# Substitutions in a nanobody against a Streptomyces PknH-like protein

The starting design is a nanobody (VHH) modelled against a PknH-like extracellular domain-containing protein from Streptomyces.

Target sequence: MRWRPISDPVTQPLDQDFGLNECVSVPGALVWQQQGFISARQTPAVQDTLSFPDEASARAAYRGVVDAMKGCAVKSRALQKQYGLLQDAEVRRTADISDTANGSAWMRSWNGVQGFSAPGDQTNHVYAVRHGRVLALLHFDEWAAKAAPSYDLRGDAAVLRTLGAQLAG

Starting nanobody: QVQLVETGGGLVQPGGSLRLSCTASGFTFRLFFTTWYRQAPGKQRELVAVIWPGSGGANYTDSVRGRFTISRDNTKNMVYLQMNSLKPEDTAVYYCNVGNLGSWGQGTQVTVSS

In silico complex, binder last:
Amino acid sequence: MRWRPISDPVTQPLDQDFGLNECVSVPGALVWQQQGFISARQTPAVQDTLSFPDEASARAAYRGVVDAMKGCAVKSRALQKQYGLLQDAEVRRTADISDTANGSAWMRSWNGVQGFSAPGDQTNHVYAVRHGRVLALLHFDEWAAKAAPSYDLRGDAAVLRTLGAQLAG
Amino acid sequence: QVQLVETGGGLVQPGGSLRLSCTASGFTFRLFFTTWYRQAPGKQRELVAVIWPGSGGANYTDSVRGRFTISRDNTKNMVYLQMNSLKPEDTAVYYCNVGNLGSWGQGTQVTVSS
Repeated sequence: MRWRPISDPVTQPLDQDFGLNECVSVPGALVWQQQGFISARQTPAVQDTLSFPDEASARAAYRGVVDAMKGCAVKSRALQKQYGLLQDAEVRRTADISDTANGSAWMRSWNGVQGFSAPGDQTNHVYAVRHGRVLALLHFDEWAAKAAPSYDLRGDAAVLRTLGAQLAG
Repeated sequence: QVQLVETGGGLVQPGGSLRLSCTASGFTFRLFFTTWYRQAPGKQRELVAVIWPGSGGANYTDSVRGRFTISRDNTKNMVYLQMNSLKPEDTAVYYCNVGNLGSWGQGTQVTVSS
């Protein structure tokens, strides 16, 4: 549960759409910053921070992420079908905020994908927060383990607020 | 659509070396960090190494630091894991992963024994 940065953030220009996952592609960002994190359980996470020309563009990008995630379970199951796998992908929105920043959190879940993934249950956690002309995307996977508790989703709103505060400065 | 293929595994004696390769397709490779994980029999998957696309920076689990080197070639959509000074404890199936998003290969077996 506790995350530590692995490196300093790295910033570079972006001249193409940013692909988060099979469901979400974010057009129109000019600058991309990435920072990697590692948990006590050796699970990597990444924060991708995208800067847009203006606040309107960032708002549109955030809405695009929310809309794309609404159809994500269907897209993920279509990929599972394409590869002859059990179509068990699920997507659940776990939190949202609309105070001084827009933010949403999701949990995606599935059993592994033969030919792509190691077998076994896993979850993927996604947080999206927009402030001003910046959109931050934080994401990581978690593996099912017999002896370990599942990631606690009750903290997802707090993660969104923490990200929002970081973007506000 | 996303496809990852690991190669380069095999049987090696302690102290030996192997180089694993991961070929990636079906996505914009240069934008994503990539990770090597391993899973030994009866154990959970564990991180081995991760490389970030922009910085080329890398991180390693403590048990392999100084012995393994992760690298990437964005023009060939390849990620590599150079494994030196191999130990029996390194025996596992090694998987490459993209973006922490459930995109994995089928794995390649590494066996270190005399």

Numbering is sequential along each chain, with no antibody scheme. The nanobody's CDR1 residues L31, F32 and F33 rest on target strands at W32, G19 and V46, respectively. CDR2 covers target I6, V10, Q34 and G36, CDR3 reaches target N21 and D141, and framework R45 and W104 lie against target W143.

Every structure here is a model, and every effect on binding is computed from such models rather than measured. Each trial alters the best design so far, called the parent.

## 1. F32I

In CDR1, F32 lies against target G19. With isoleucine, predicted affinity decreases. The variant cannot be placed reliably, but a flat ring may cover the backbone at a glycine better than a branched side chain does.

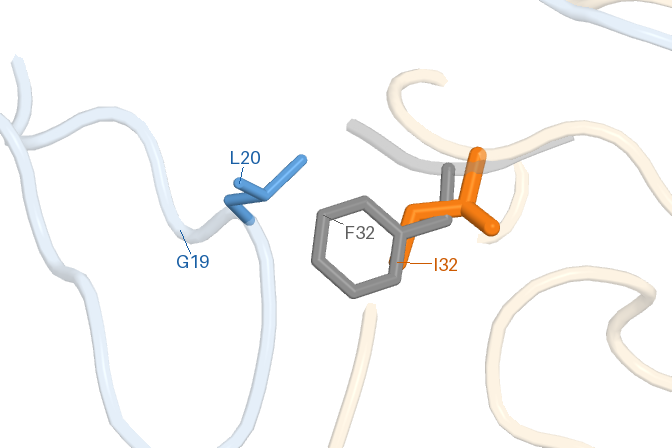
F32I near target G19 and L20, with the old side chain gray, the new one orange and target residues blue. Dashes in these pictures mark polar contacts in a single prediction; the text counts only contacts that most of the models share.

## 2. G54R

G54 in CDR2 only grazes target V10 and Q12. Arginine here is disfavored by the calculation. Its binding position is uncertain, so contacts offer no explanation.

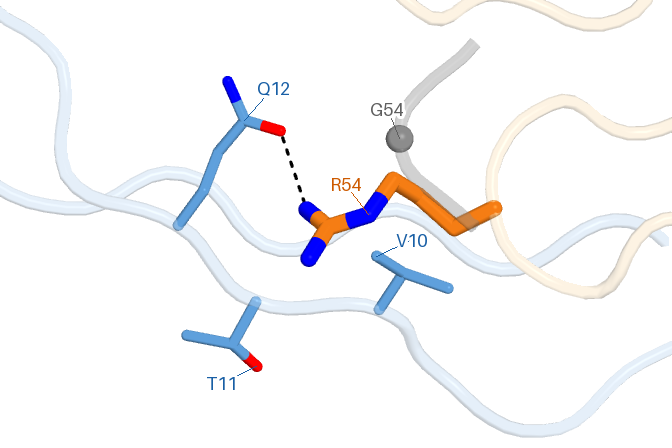
G54R near target V10, T11 and Q12.

## 3. G54D

The same glycine, beside target V10 and Q12, becomes aspartate. Predicted affinity falls, again without a dependable model of the complex. Since both charges fare poorly, charge itself may be unwelcome near the target's valine.

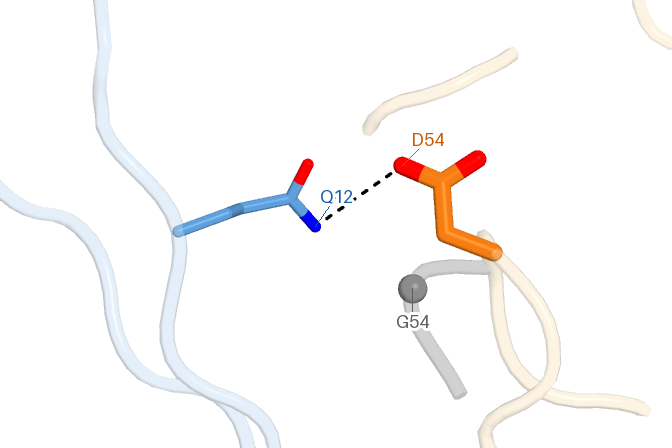
G54D near target Q12.

## 4. W52F

W52 in CDR2 sits on target I6 and G36. Phenylalanine is expected to enhance affinity greatly, and W52F is carried forward.

The smaller ring keeps those contacts and adds target A45 and V46. Nanobody F32 now reaches target L20, and N100 hydrogen-bonds to target L20 and D141, although W104 leaves target S117. Phenylalanine probably lets the surrounding loops settle better onto the strands.

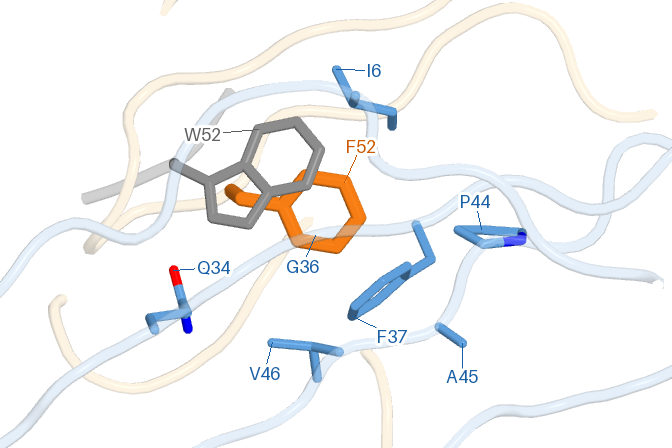
W52F among target I6, G36, A45 and V46.

## 5. L101D

L101 in CDR3 leans on target N21, and its backbone hydrogen-bonds to target Q114. With aspartate, predicted affinity falls sharply.

The new carboxylate lies close to target E22, the nanobody shifts, and its R30 loses a salt bridge to target D15 and a hydrogen bond to Q16. Repulsion between like charges is a likely cause.

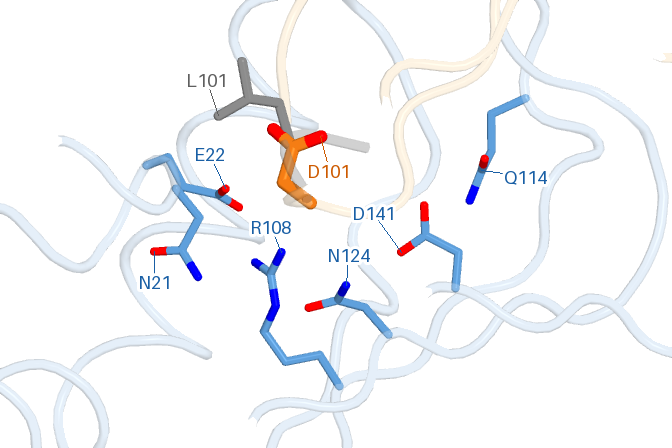
L101D near target N21, E22, R108 and Q114.

## 6. S103N

S103 in CDR3 touches target Q114 and hydrogen-bonds to its backbone. Asparagine is expected to reduce affinity.

N103 merely brushes target F116, and the backbone bond between nanobody G102 and target Q114 also disappears. Serine's short reach seems better matched to this target loop.

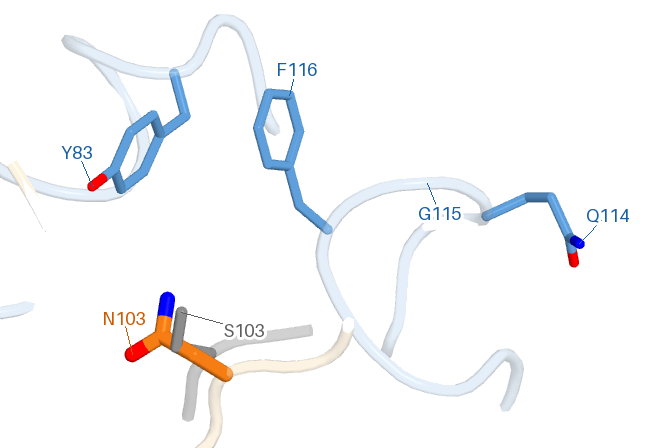
S103N near target Q114, G115 and F116.

## 7. N100G

The side chain of CDR3's N100 hydrogen-bonds to target L20, N124 and H139, while its backbone bonds to target R108 and D141. With glycine, predicted affinity increases, and N100G joins the parent.

Only the bonds to R108 and D141 remain, so the contacts do not explain the gain. Glycine may relieve loop strain or avoid the cost of burying a polar amide.

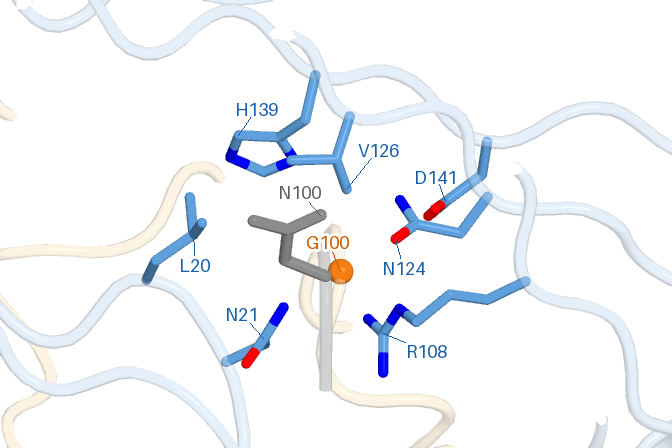
N100G near target L20, R108, N124, H139 and D141.

## 8. S55Q

S55 in CDR2 rests on target V10 and hydrogen-bonds to target S7 and, through its backbone, Q34. Glutamine is strongly disfavored by the calculation.

Q55 retains only a faint contact with target V10. Farther away, nanobody V2 loses target Y83 and Q114, and L31 loses target F18. Despite new contacts around CDR3, the longer side chain appears to unseat the nanobody.

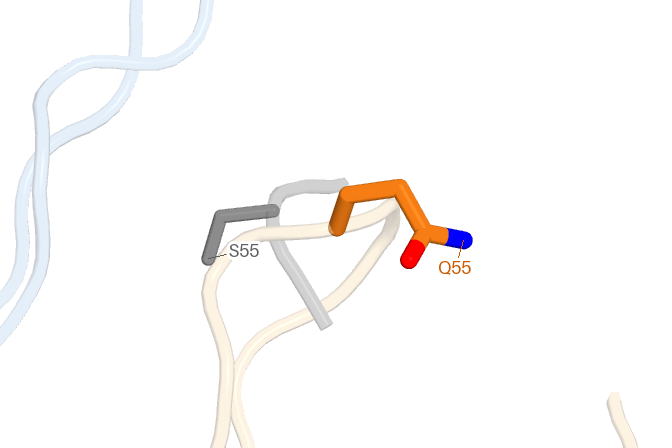
S55Q, with the old nanobody laid onto the new pose and no target residue close enough to draw.

## 9. R30T/G100R

R30 in CDR1 hydrogen-bonds to target Q16, and the G100 backbone bonds to target R108 and D141. When both are replaced, predicted affinity decreases steeply.

These bonds vanish: T30 only skims target W32, and R100 only skims target E22. Nanobody L31 and F32 also lose target F18 and L20. Arginine may crowd CDR3, but the effects of the substitutions cannot be separated.

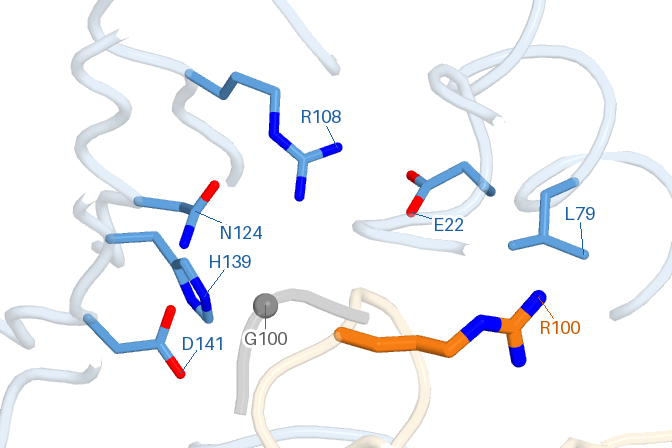
G100R near target E22, R108, N124 and D141.

## 10. F32Y

Nanobody F32 now contacts target L20. Tyrosine leaves predicted affinity essentially unchanged, and the parent is kept.

Y32 covers target G19 and L20 and hydrogen-bonds to the G19 backbone. That bond may only repay the cost of taking the hydroxyl out of water.

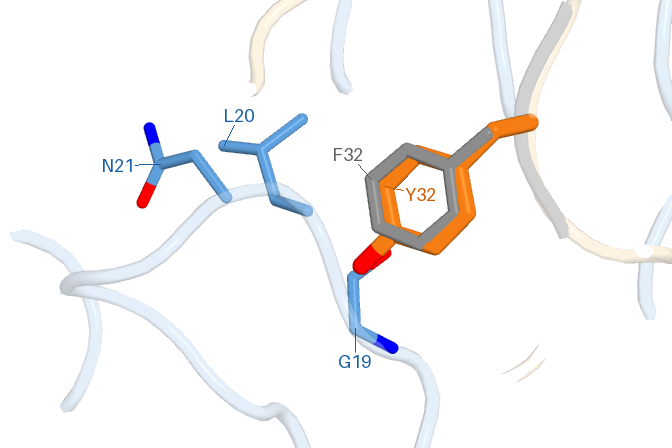
F32Y near target G19, L20 and N21.

## 11. L31F/F33Y

In CDR1, L31 touches target F18 and W32, while F33 touches target P44, V46 and H139. Predicted affinity rises with the pair, and both substitutions are carried forward.

F31 keeps leucine's partners and extends to target L14, Q16 and D17. Y33 has the same partners as before, and nanobody R30 gains a hydrogen bond to target Q12. Broader coverage by F31 is a plausible reason, though neither substitution is tested alone.

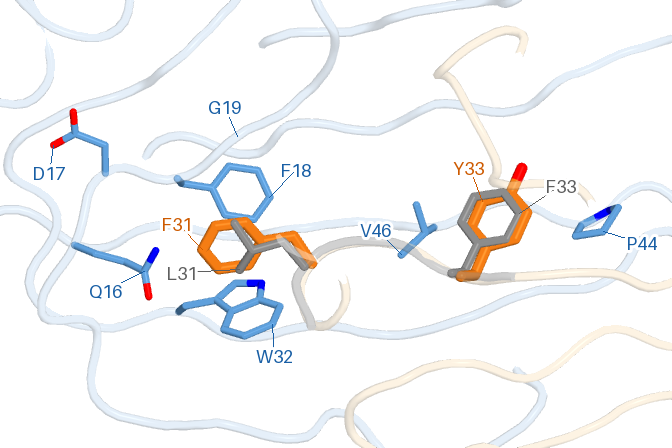
L31F/F33Y near target Q16, F18, W32, P44 and V46.

## 12. F52R

Nanobody F52 occupies the patch formed by target I6, G36, A45 and V46. Arginine is expected to reduce affinity severely. No trustworthy pose emerges, but a charged group is probably ill suited to this nonpolar surface.

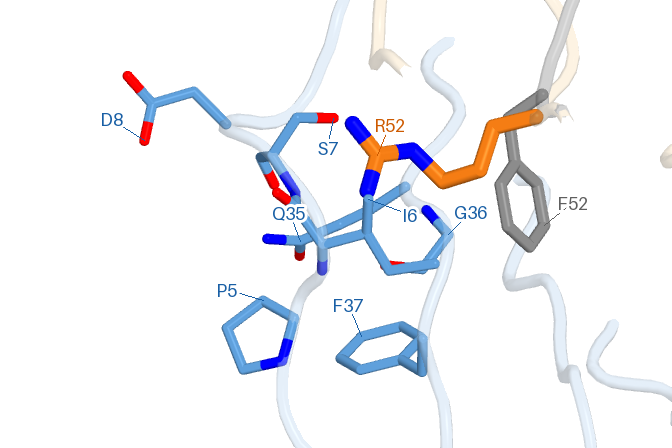
F52R laid onto the parent's pose, near target I6, S7, D8 and G36.

## 13. G54Y

Nanobody G54 now lightly touches target V10 and Q34. With tyrosine, predicted affinity holds about level, so glycine stays.

The ring lies on target V10, Q12 and W32, while nanobody R30 loses its bond to Q12. The gain and loss may cancel. This parent seems to have room for an uncharged ring here.

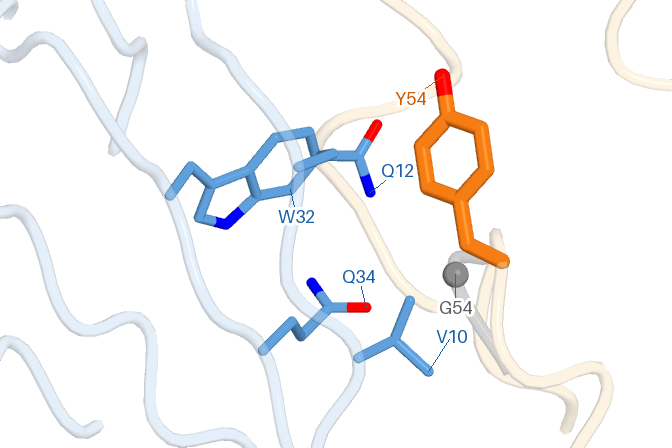
G54Y near target V10, Q12, W32 and Q34.

## 14. G99T

G99 in CDR3 makes marginal contact with target H139 and D141. With threonine, predicted affinity decreases.

T99 only brushes these residues and target N124 and F140. Some contacts form elsewhere, but nanobody V2, N59 and G102 lose interactions with target Q114, Q42 and V113, respectively. The loop may depend on glycine's small size or flexibility.

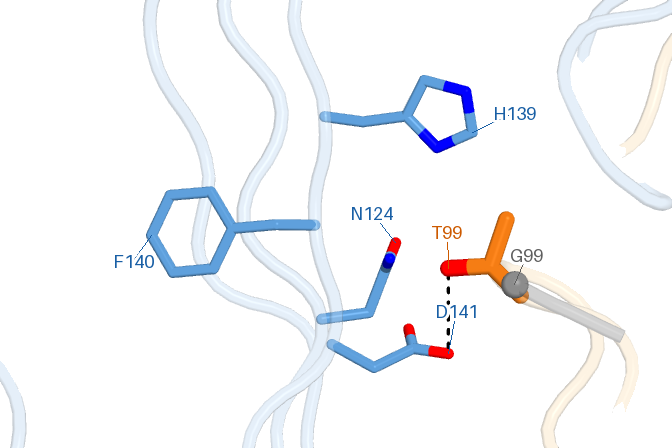
G99T near target N124, H139, F140 and D141.

## 15. F52W/P53G

In CDR2, F52 rests on target I6, G36, A45 and V46, and P53 on target Q34. The calculation rates the double substitution about equal to the parent, which is retained.

W52 spreads onto target F37 and P44 and hydrogen-bonds to the A45 backbone, while G53 nearly loses target Q34. Tryptophan can therefore fit, perhaps because glycine loosens the loop or because the parent has changed since trial 4.

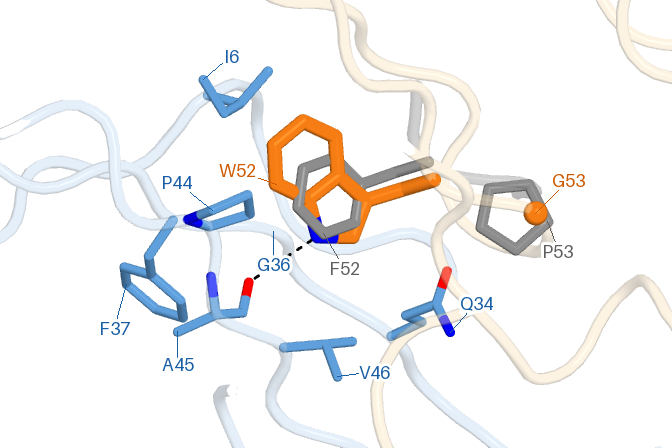
F52W/P53G near target I6, Q34, G36, F37 and A45.

## 16. G99L

Nanobody G99, just touching target H139 and D141, becomes leucine. The substitution is disfavored by the calculation.

L99 presses against target D141, and nanobody R30 loses its bond to target Q12. A nonpolar group is a poor partner for a carboxylate, and the threonine result suggests that adding bulk here may be costly in itself.

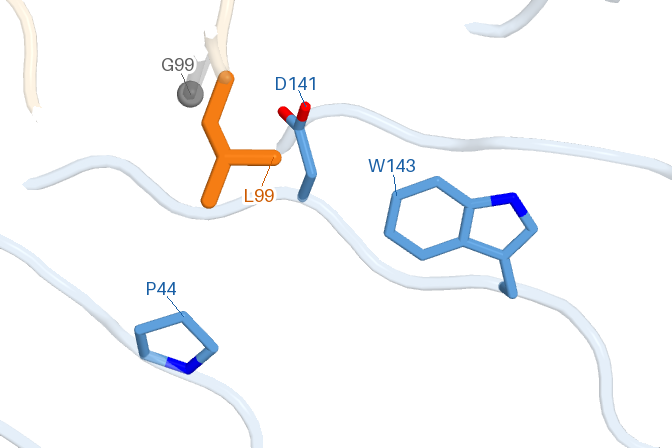
G99L near target P44, D141 and W143.

## What the predictions favor

The best design carries L31F/F33Y/W52F/N100G. Its interface is modelled with confidence, and its predicted affinity is far above that of the start.

Final nanobody: QVQLVETGGGLVQPGGSLRLSCTASGFTFRFFYTTWYRQAPGKQRELVAVIFPGSGGANYTDSVRGRFTISRDNTKNMVYLQMNSLKPEDTAVYYCNVGGLGSWGQGTQVTVSS

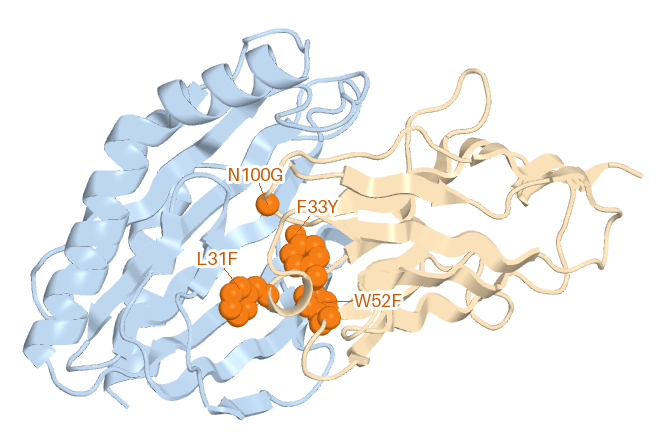
The final complex, with the target pale blue, the nanobody pale orange and side chains that differ from the start as orange spheres.

The predictions favor aromatic side chains over the target's strands. Nanobody F52, the source of the largest gain, covers target I6, G36, A45 and V46. F31 lies on target F18 and W32, Y33 on target P44, V46 and H139, and phenylalanine or tyrosine at position 32 on target G19 and L20.

In CDR3, they favor glycine at 99 and 100, with backbone bonds from 100 to target R108 and D141, and leucine at 101 against target N21. Serine is preferred to the longer amides tried at 55 and 103. Framework Y37, R45 and W104, never varied, support the interface at target W143.

The calculations argue against arginine at nanobody position 52, either charge at 54, isoleucine at 32, bulk at 99, and an acidic residue at 101 near target E22.